Nanobody variants against universal stress protein UspA

A glutamate on a short helical stretch, just after two prolines, is the most distinctive residue of this site on the universal stress protein UspA from Rhodobacterales. The site also takes in the end of another helix and the loop and strand that follow it. All structures, and every verdict on binding, are computed rather than measured.

Target sequence: MFKSILLALDINDPDGAVRCTKAAVEMVTSQGASLHILNVVPDDGMAIVSASLKADHNETAVEASRAALRAWAQSNVPPELGPQLHVARGKIYDQILKTARKLNVDAIVVGAHNPELKDYLLGSNAARVARHAKQSVFVIR

Starting nanobody: QLQLVESGGGLVQAGGSMRLSCAASRNIINYLVGWHRQAPGKQRELVAKIYAELTNYADSVKGRFTISRDNTKNTVYLQMNSLKVEDTAVYYCAAWDRKSVDSYWGQGTQVTVSS

This is the structural model for those sequences.
């Protein structure tokens, strides 16, 4: 059914990340699919910085995200599945959609969880991905 | 408990073909089995995998490589055609049982593609 799956991972929500990763591993195995894993570094919350210092901060954040994603994959994804790891920076839903198109994936796996919302409420990134994606979207609660 | 032994590697000219074999010490019908490769200085990458009758390939080898299995011989093959210098690597067979989460790796076989 699916041949290429994008897991959009939030490593700062470890409980949700574990559930999403388990779901993606099951799908990849049962479908014989390739697995891509994306972590998005958001453009939010930075202190006031100069233009050059801001550029250095952004590179450090992306490098830290790449290391964290590699460590996550080593601990949570069987290496036999051969996951391909990606890091992007920007608006989370937008980068998920862009990456899914760039990689030409068949399905996107995202978490529903926003820890500041009730269980039945869908986080804004998952809602926007589900609304705008041309690919199938699996929202993991 | 499960042993995997790769064979069939060696030296081949670019454009040539080669078949790798991964012989298992017992039945592997319920395993996800894959061929991975690691070139010097690079991270190991999945080349092809098979689970039941489902196959998947890395983009770099699609159309050139074919994974298959013979369950009566407990063996998984990788047919490699139209070989390129970039295919030079140590090739590893790996098997993973999703039910028990057991993971097994072979010792690897060298493939060298000369120009």
């Amino acid at each position: 059914m699916f041949k290429s799956i994008l897991l959009a991972l939030d490593i700062n929500d470890p409980d949700g990340a574990v559930r999403c990763t388990k779901a993606a591993v099951e799908m990849v195995t049962s479908q014989g699919a390739s697995l891509h894993i994306l972590n998005v570094v958001p453009d939010d919350g930075m202190a006031i910085v100069s233009a050059s210092l801001k550029a250095d901060h952004n590179e450090t954040a992306v490098e830290a995200s790449r290391a964290a994603l590699r460590a996550w994959a080593q601990s949570n994804v069987p290496p036999e599945l051969g996951p391909q790891l990606h890091v992007a920076r920007g608006k989370i839903y937008d980068q998920i959609l862009k990456t899914a198109r760039k990689l030409n994936v068949d399905a996107i796996v995202v978490g529903a969880h926003n820890p500041e919302l009730k269980d039945y409420l869908l986080g804004s990134n998952a809602a926007r991905v589900a609304r705008h994606a041309k690919q199938s979207v699996f929202v993991i609660r | 408990q499960l042993q995997l032994v790769e064979s069939g590697g060696g030296l081949v000219q670019a454009g040539g073909s080669m078949r790798l074999s991964c012989a298992a010490s017992r039945n592997i019908i319920n395993y996800l089995v894959g061929w991975h490769r690691q070139a010097p200085g690079k991270q190991r990458e999945l080349v092809a995998k098979i689970y039941a009758e489902l196959t998947n390939y890395a983009d770099s080898v699609k159309g050139r490589f074919t994974i298959s299995r013979d369950n009566t011989k407990n063996t998984v093959y990788l047919q490699m055609n139209s070989l390129k210098v970039e295919d030079t690597a140590v090739y590893y067979c790996a098997a993973w049982d999703r039910k028990s989460v057991d993971s097994y790796w072979g010792q690897g076989t060298q493939v060298t593609v000369s120009s």

Numbering runs sequentially along each chain, with no antibody scheme. In the starting model that glutamate, target E80, is surrounded by binder H36, W96, S103 and W105, while CDR2 lies along target T29 to S34. Every swap is in the binder, and each mutant is built on and compared with the running best.

The mutant with L to V at position 54 and W to S at position 96 is predicted to lose affinity. Binder L54, in CDR2, rests against target Q31 and G32, while W96, in CDR3, spans target T29, P78 and E80. Smaller side chains probably cover less of this surface, but the mutant cannot be placed reliably, and neither swap can be singled out.

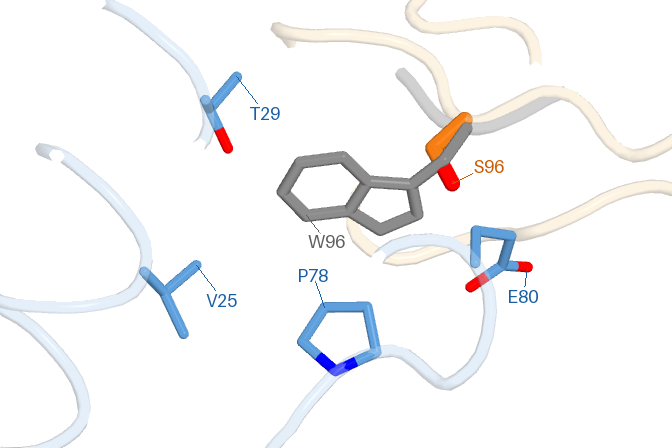
W to S at position 96, overlaid on the earlier pose, with the old side chain gray, the new one orange and target V25, T29, P78 and E80 blue. In every panel, a dashed line is a polar contact in that particular model; a bond that most other predictions lack is treated as absent in the text.

For predicted binding, A to R at position 52 with S to N at position 103 is harmful. Binder A52 has no lasting contact, whereas S103, in CDR3, hydrogen-bonds to target E80. The longer asparagine may suit that bond less well, though the mutant's placement is uncertain.

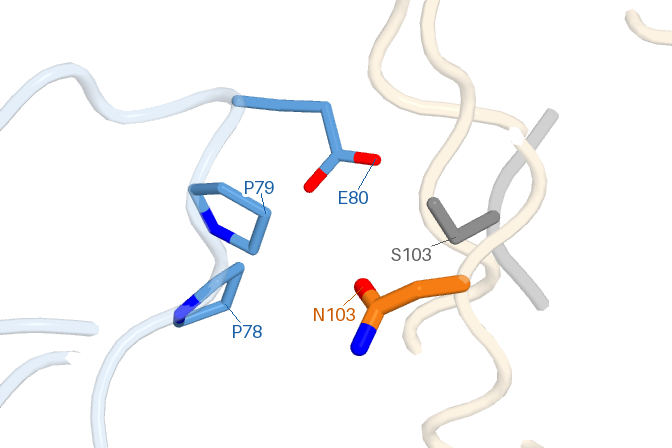
S to N at position 103, beside target P78, P79 and E80.

If we introduce Y to L at position 51 and Y to W at position 104, we expect looser binding. Binder Y51 lies against target T29, and Y104 only grazes target E80. No dependable pose emerges, so the loss of a flat ring over T29 is just one possible cause.

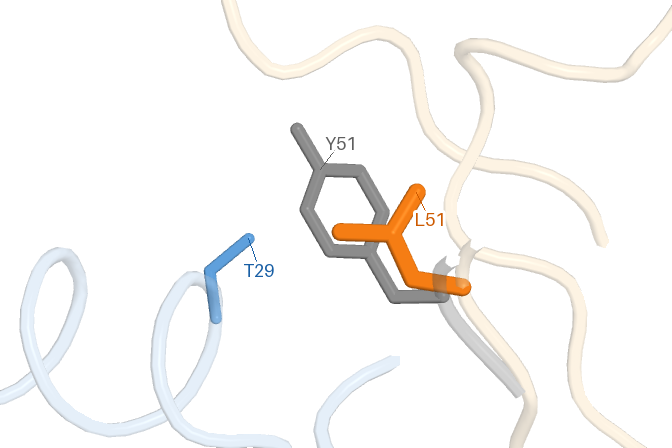
Y to L at position 51, overlaid on the earlier pose near target T29.

The mutant with S to D at position 103, assessed against the target, shows a computed loss in affinity. Its geometry is unsettled, but it trades a hydroxyl bonded to target E80 for a carboxylate, which would likely repel the glutamate.

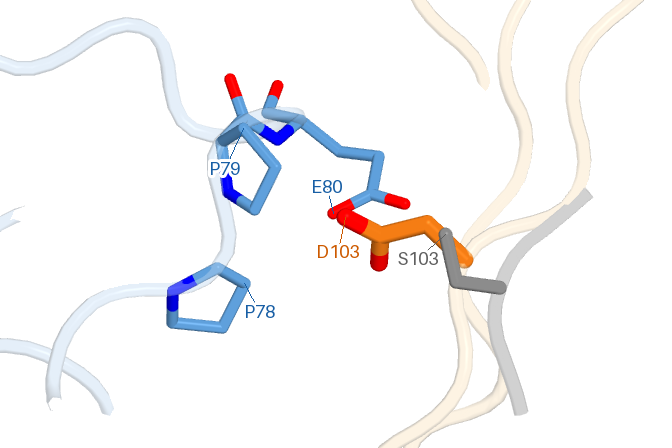
S to D at position 103, overlaid on the earlier pose near target P78, P79 and E80.

The mutant with N to S at position 56 loses predicted affinity. Binder N56, in CDR2, hydrogen-bonds to the backbone of target K3 and G32 and sits against A33 and S34. Serine may be too short to bridge those loops, although its own contacts cannot be read.

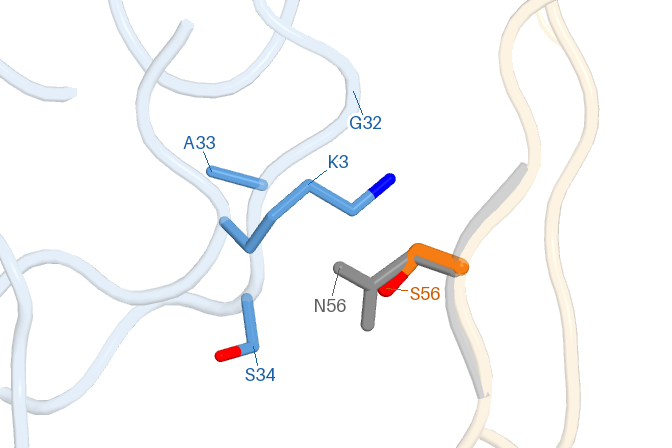
N to S at position 56, overlaid on the earlier pose near target K3, G32, A33 and S34.

For modelled binding, Y to F at position 51 with L to F at position 54 is detrimental. One swap strips the hydroxyl from the ring on target T29, and the other brings a rigid ring to the spot by target Q31 and G32. With no trustworthy structure, either could be responsible.

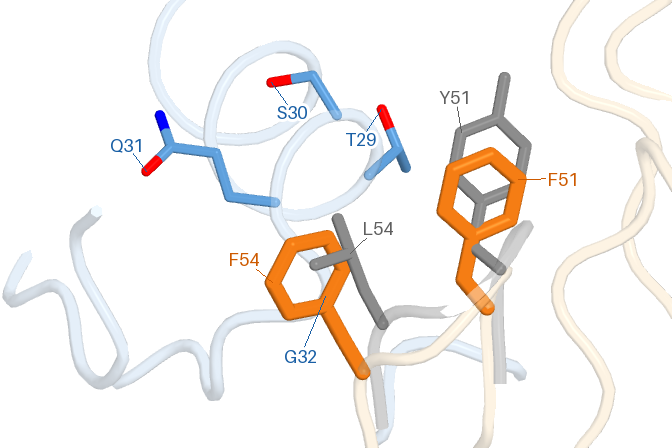
Y to F at position 51 and L to F at position 54, beside target T29 to G32.

If we introduce L to Y at position 54 and R to Y at position 98, the prediction is weaker binding. Binder R98, in CDR3, forms a salt bridge with target E26 and leans on T29. Tyrosine cannot supply that charge, and a ring may fit poorly at position 54, but where either new side chain settles is unclear.

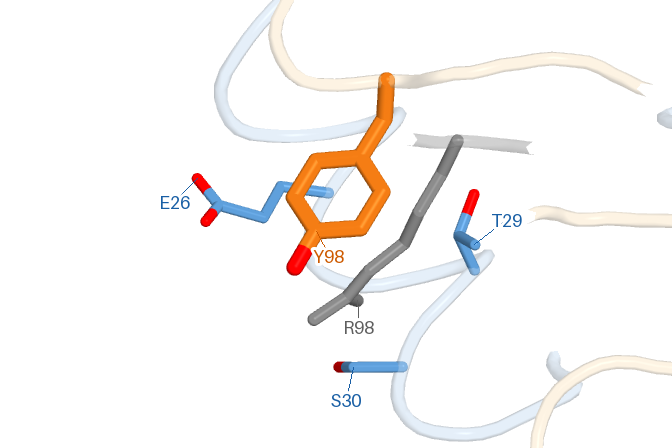
R to Y at position 98, beside target E26, T29 and S30.

Taken alone, L to M at position 54 gives a predicted drop in affinity. No firm pose explains it, but compact, branched leucine may match target Q31 and G32 better than flexible methionine. That fits the losses in mutants carrying valine, phenylalanine or tyrosine here.

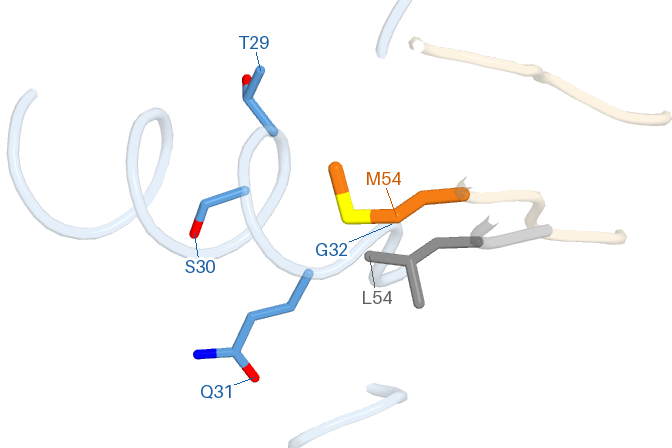
L to M at position 54, beside target T29 to G32.

The mutant with A to H at position 95 and S to H at position 103 is computed to lose affinity. Binder A95 just brushes target E80, the hydrogen-bond partner of binder S103. Two rings might crowd this area, though the model leaves their positions in doubt.

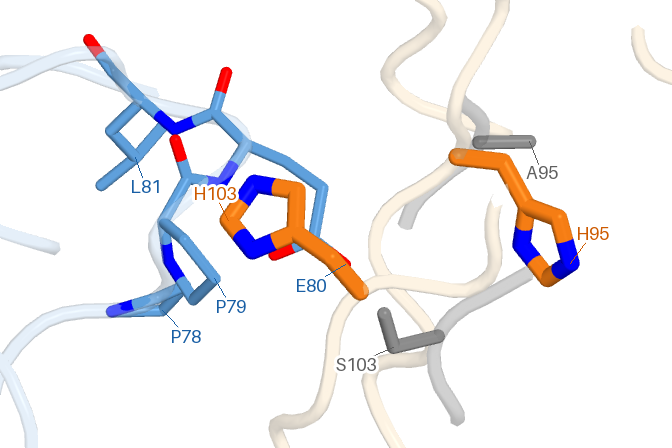
A to H at position 95 and S to H at position 103, overlaid on the earlier pose near target P78 to L81.

For predicted binding, A to R at position 52 with S to H at position 103 is beneficial, and this mutant replaces the start as the running best. Binder H103 keeps the hydrogen bond to target E80 and adds packing against P78 and E80, while binder R52 finds no lasting partner. The added packing is a plausible cause, but each swap has also appeared in a weaker pair, so neither earns the credit alone.

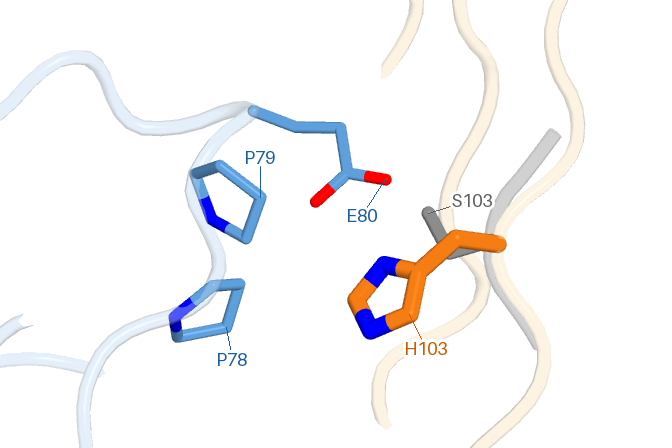
S to H at position 103, beside target P78, P79 and E80.

If we introduce V to W at position 101, we expect tighter binding, and the swap is carried forward. The valine, in CDR3, makes no stable contact, whereas tryptophan reaches target V25, N76 and P78. Binder W96 now meets V25 too. The broad indole probably helps by burying the nonpolar surface of V25 and P78.

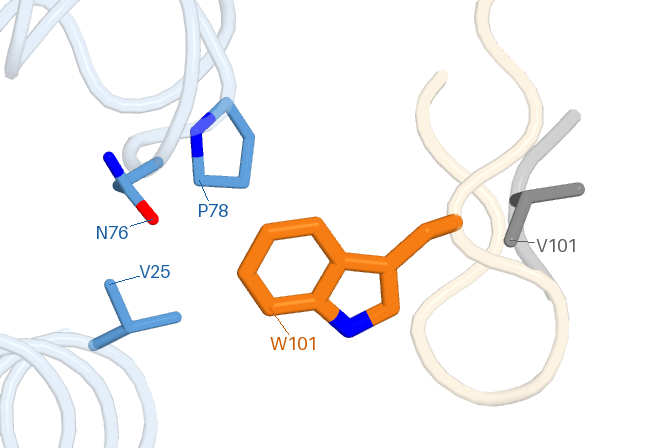
V to W at position 101, beside target V25, N76 and P78.

The mutant with W to P at position 96 and R to N at position 98 shows a large computed loss in affinity. It gives up the indole covering target V25, T29, P78 and E80 along with the salt bridge to E26, and no longer takes a definite position. Lost packing is a likely factor, and proline may also distort CDR3, but the swaps are not separated.

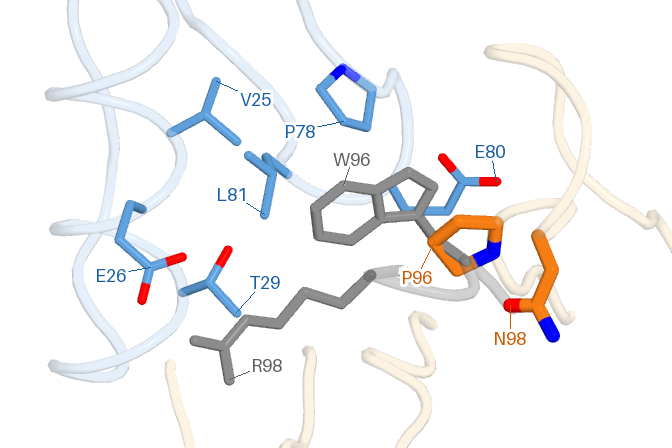
W to P at position 96 and R to N at position 98, overlaid on the earlier pose near target V25, E26, T29, P78 and E80.

The mutant with N to Q at position 56 and H to K at position 103 is predicted to lose a great deal of affinity. In the running best, binder N56 bonds to the backbone of target G32, and binder H103 lies along target P78 to E80, bonding to the glutamate. The new contacts are unknown, but glutamine may overshoot the backbone, and a positive charge offered to E80 does not rescue the pair.

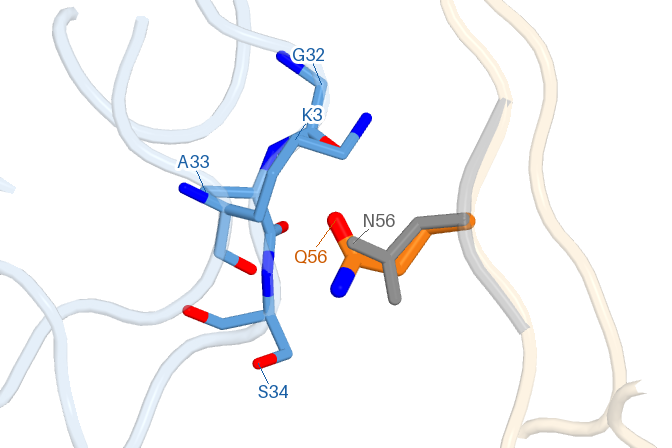
N to Q at position 56, overlaid on the earlier pose near target K3, G32, A33 and S34.

For modelled binding, R to P at position 98 with H to S at position 103 is favorable, and both swaps enter the running best. Binder P98 still touches target T29 but has no salt bridge to E26. Binder S103 keeps the bond to target E80, binder W105 regains its bond and packing there, and binder W101 loses touch with target N76. Proline may stiffen CDR3 and serine may leave room for W105. Either way, the salt bridge appears dispensable here.

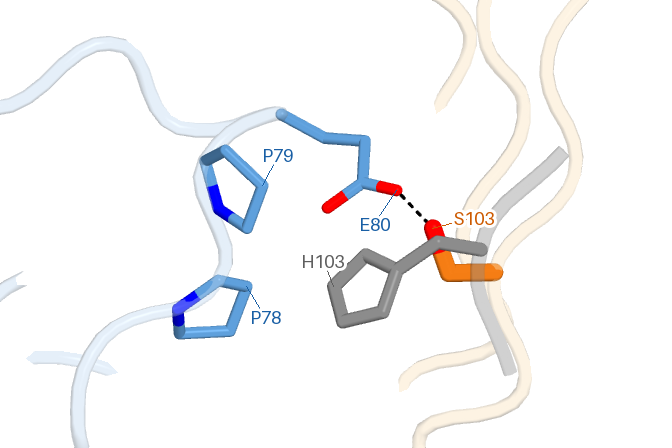
H to S at position 103, beside target P78, P79 and E80.

If we introduce N to M at position 56 and A to Y at position 95, we expect much looser binding. Methionine lacks the amide that bonds to the backbone of target K3 and G32, and it only skims G32. Tyrosine, like alanine, hardly reaches target E80. Binder H36, L46 and A94 pick up contacts at target P79 or E80, but binder P98 leaves target T29, W101 leaves target P78, and W105 loses its bond to E80. This suggests that the whole interface shifts.

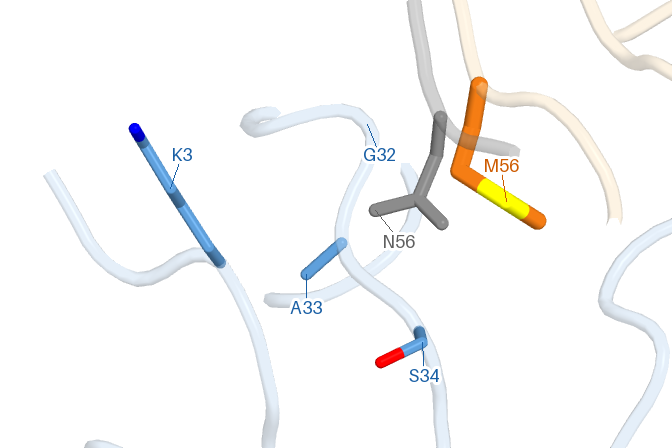
N to M at position 56, beside target K3, G32, A33 and S34.

On the current running best, S to D at position 103 gives a computed loss in affinity. Aspartate touches target E80, setting like charges together where serine offers a hydrogen bond, and binder W105 loses both its bond and its packing there. Repulsion would explain this swap's result in both backgrounds.

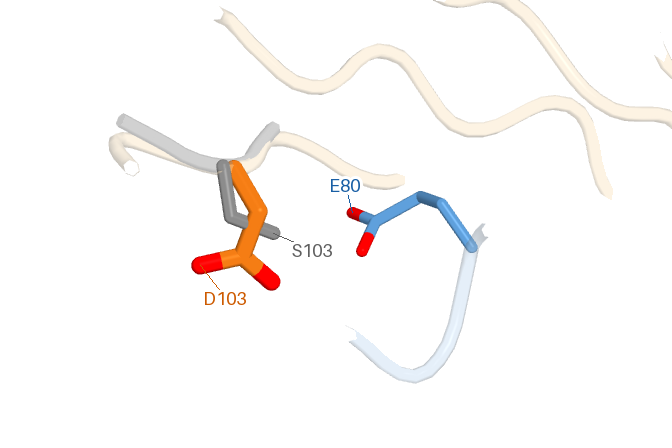
S to D at position 103, beside target E80.

The best design overall carries A to R at position 52, R to P at position 98 and V to W at position 101. It is predicted to bind far better than the start, and its interface is modelled with confidence.

Final sequence: QLQLVESGGGLVQAGGSMRLSCAASRNIINYLVGWHRQAPGKQRELVAKIYRELTNYADSVKGRFTISRDNTKNTVYLQMNSLKVEDTAVYYCAAWDPKSWDSYWGQGTQVTVSS

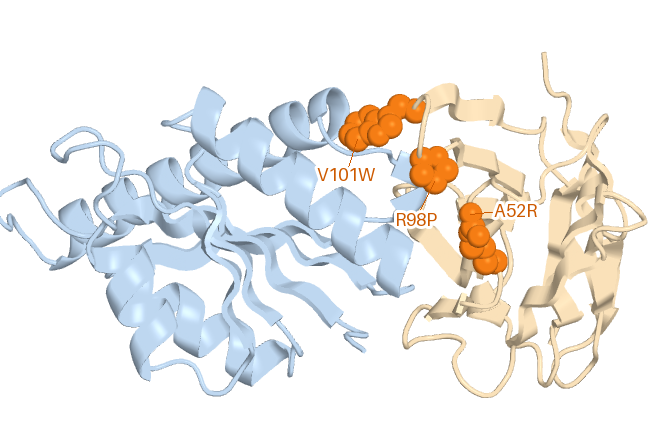
The final complex, with the target pale blue, the binder pale orange and side chains that differ from the start as orange spheres.

Against this target, the predictions favor broad aromatic side chains at binder positions 96 and 101, both covering target V25 and P78, with W96 extending to T29, E80 and L81. They favor neutral hydrogen-bond donors around target E80, namely binder W105 and serine at position 103, where histidine can also serve. In CDR2 they favor the short amide of N56 for the backbone of target K3 and G32, leucine at 54 against target Q31 and G32, and, less certainly, tyrosine at 51 on target T29. Binder P98 and R52 belong to the best design, though neither is tested alone. The clearest things to avoid are a negative charge at position 103 and the replacement of N56 or L54. Paired swaps also argue against removing W96 or adding bulk at position 95.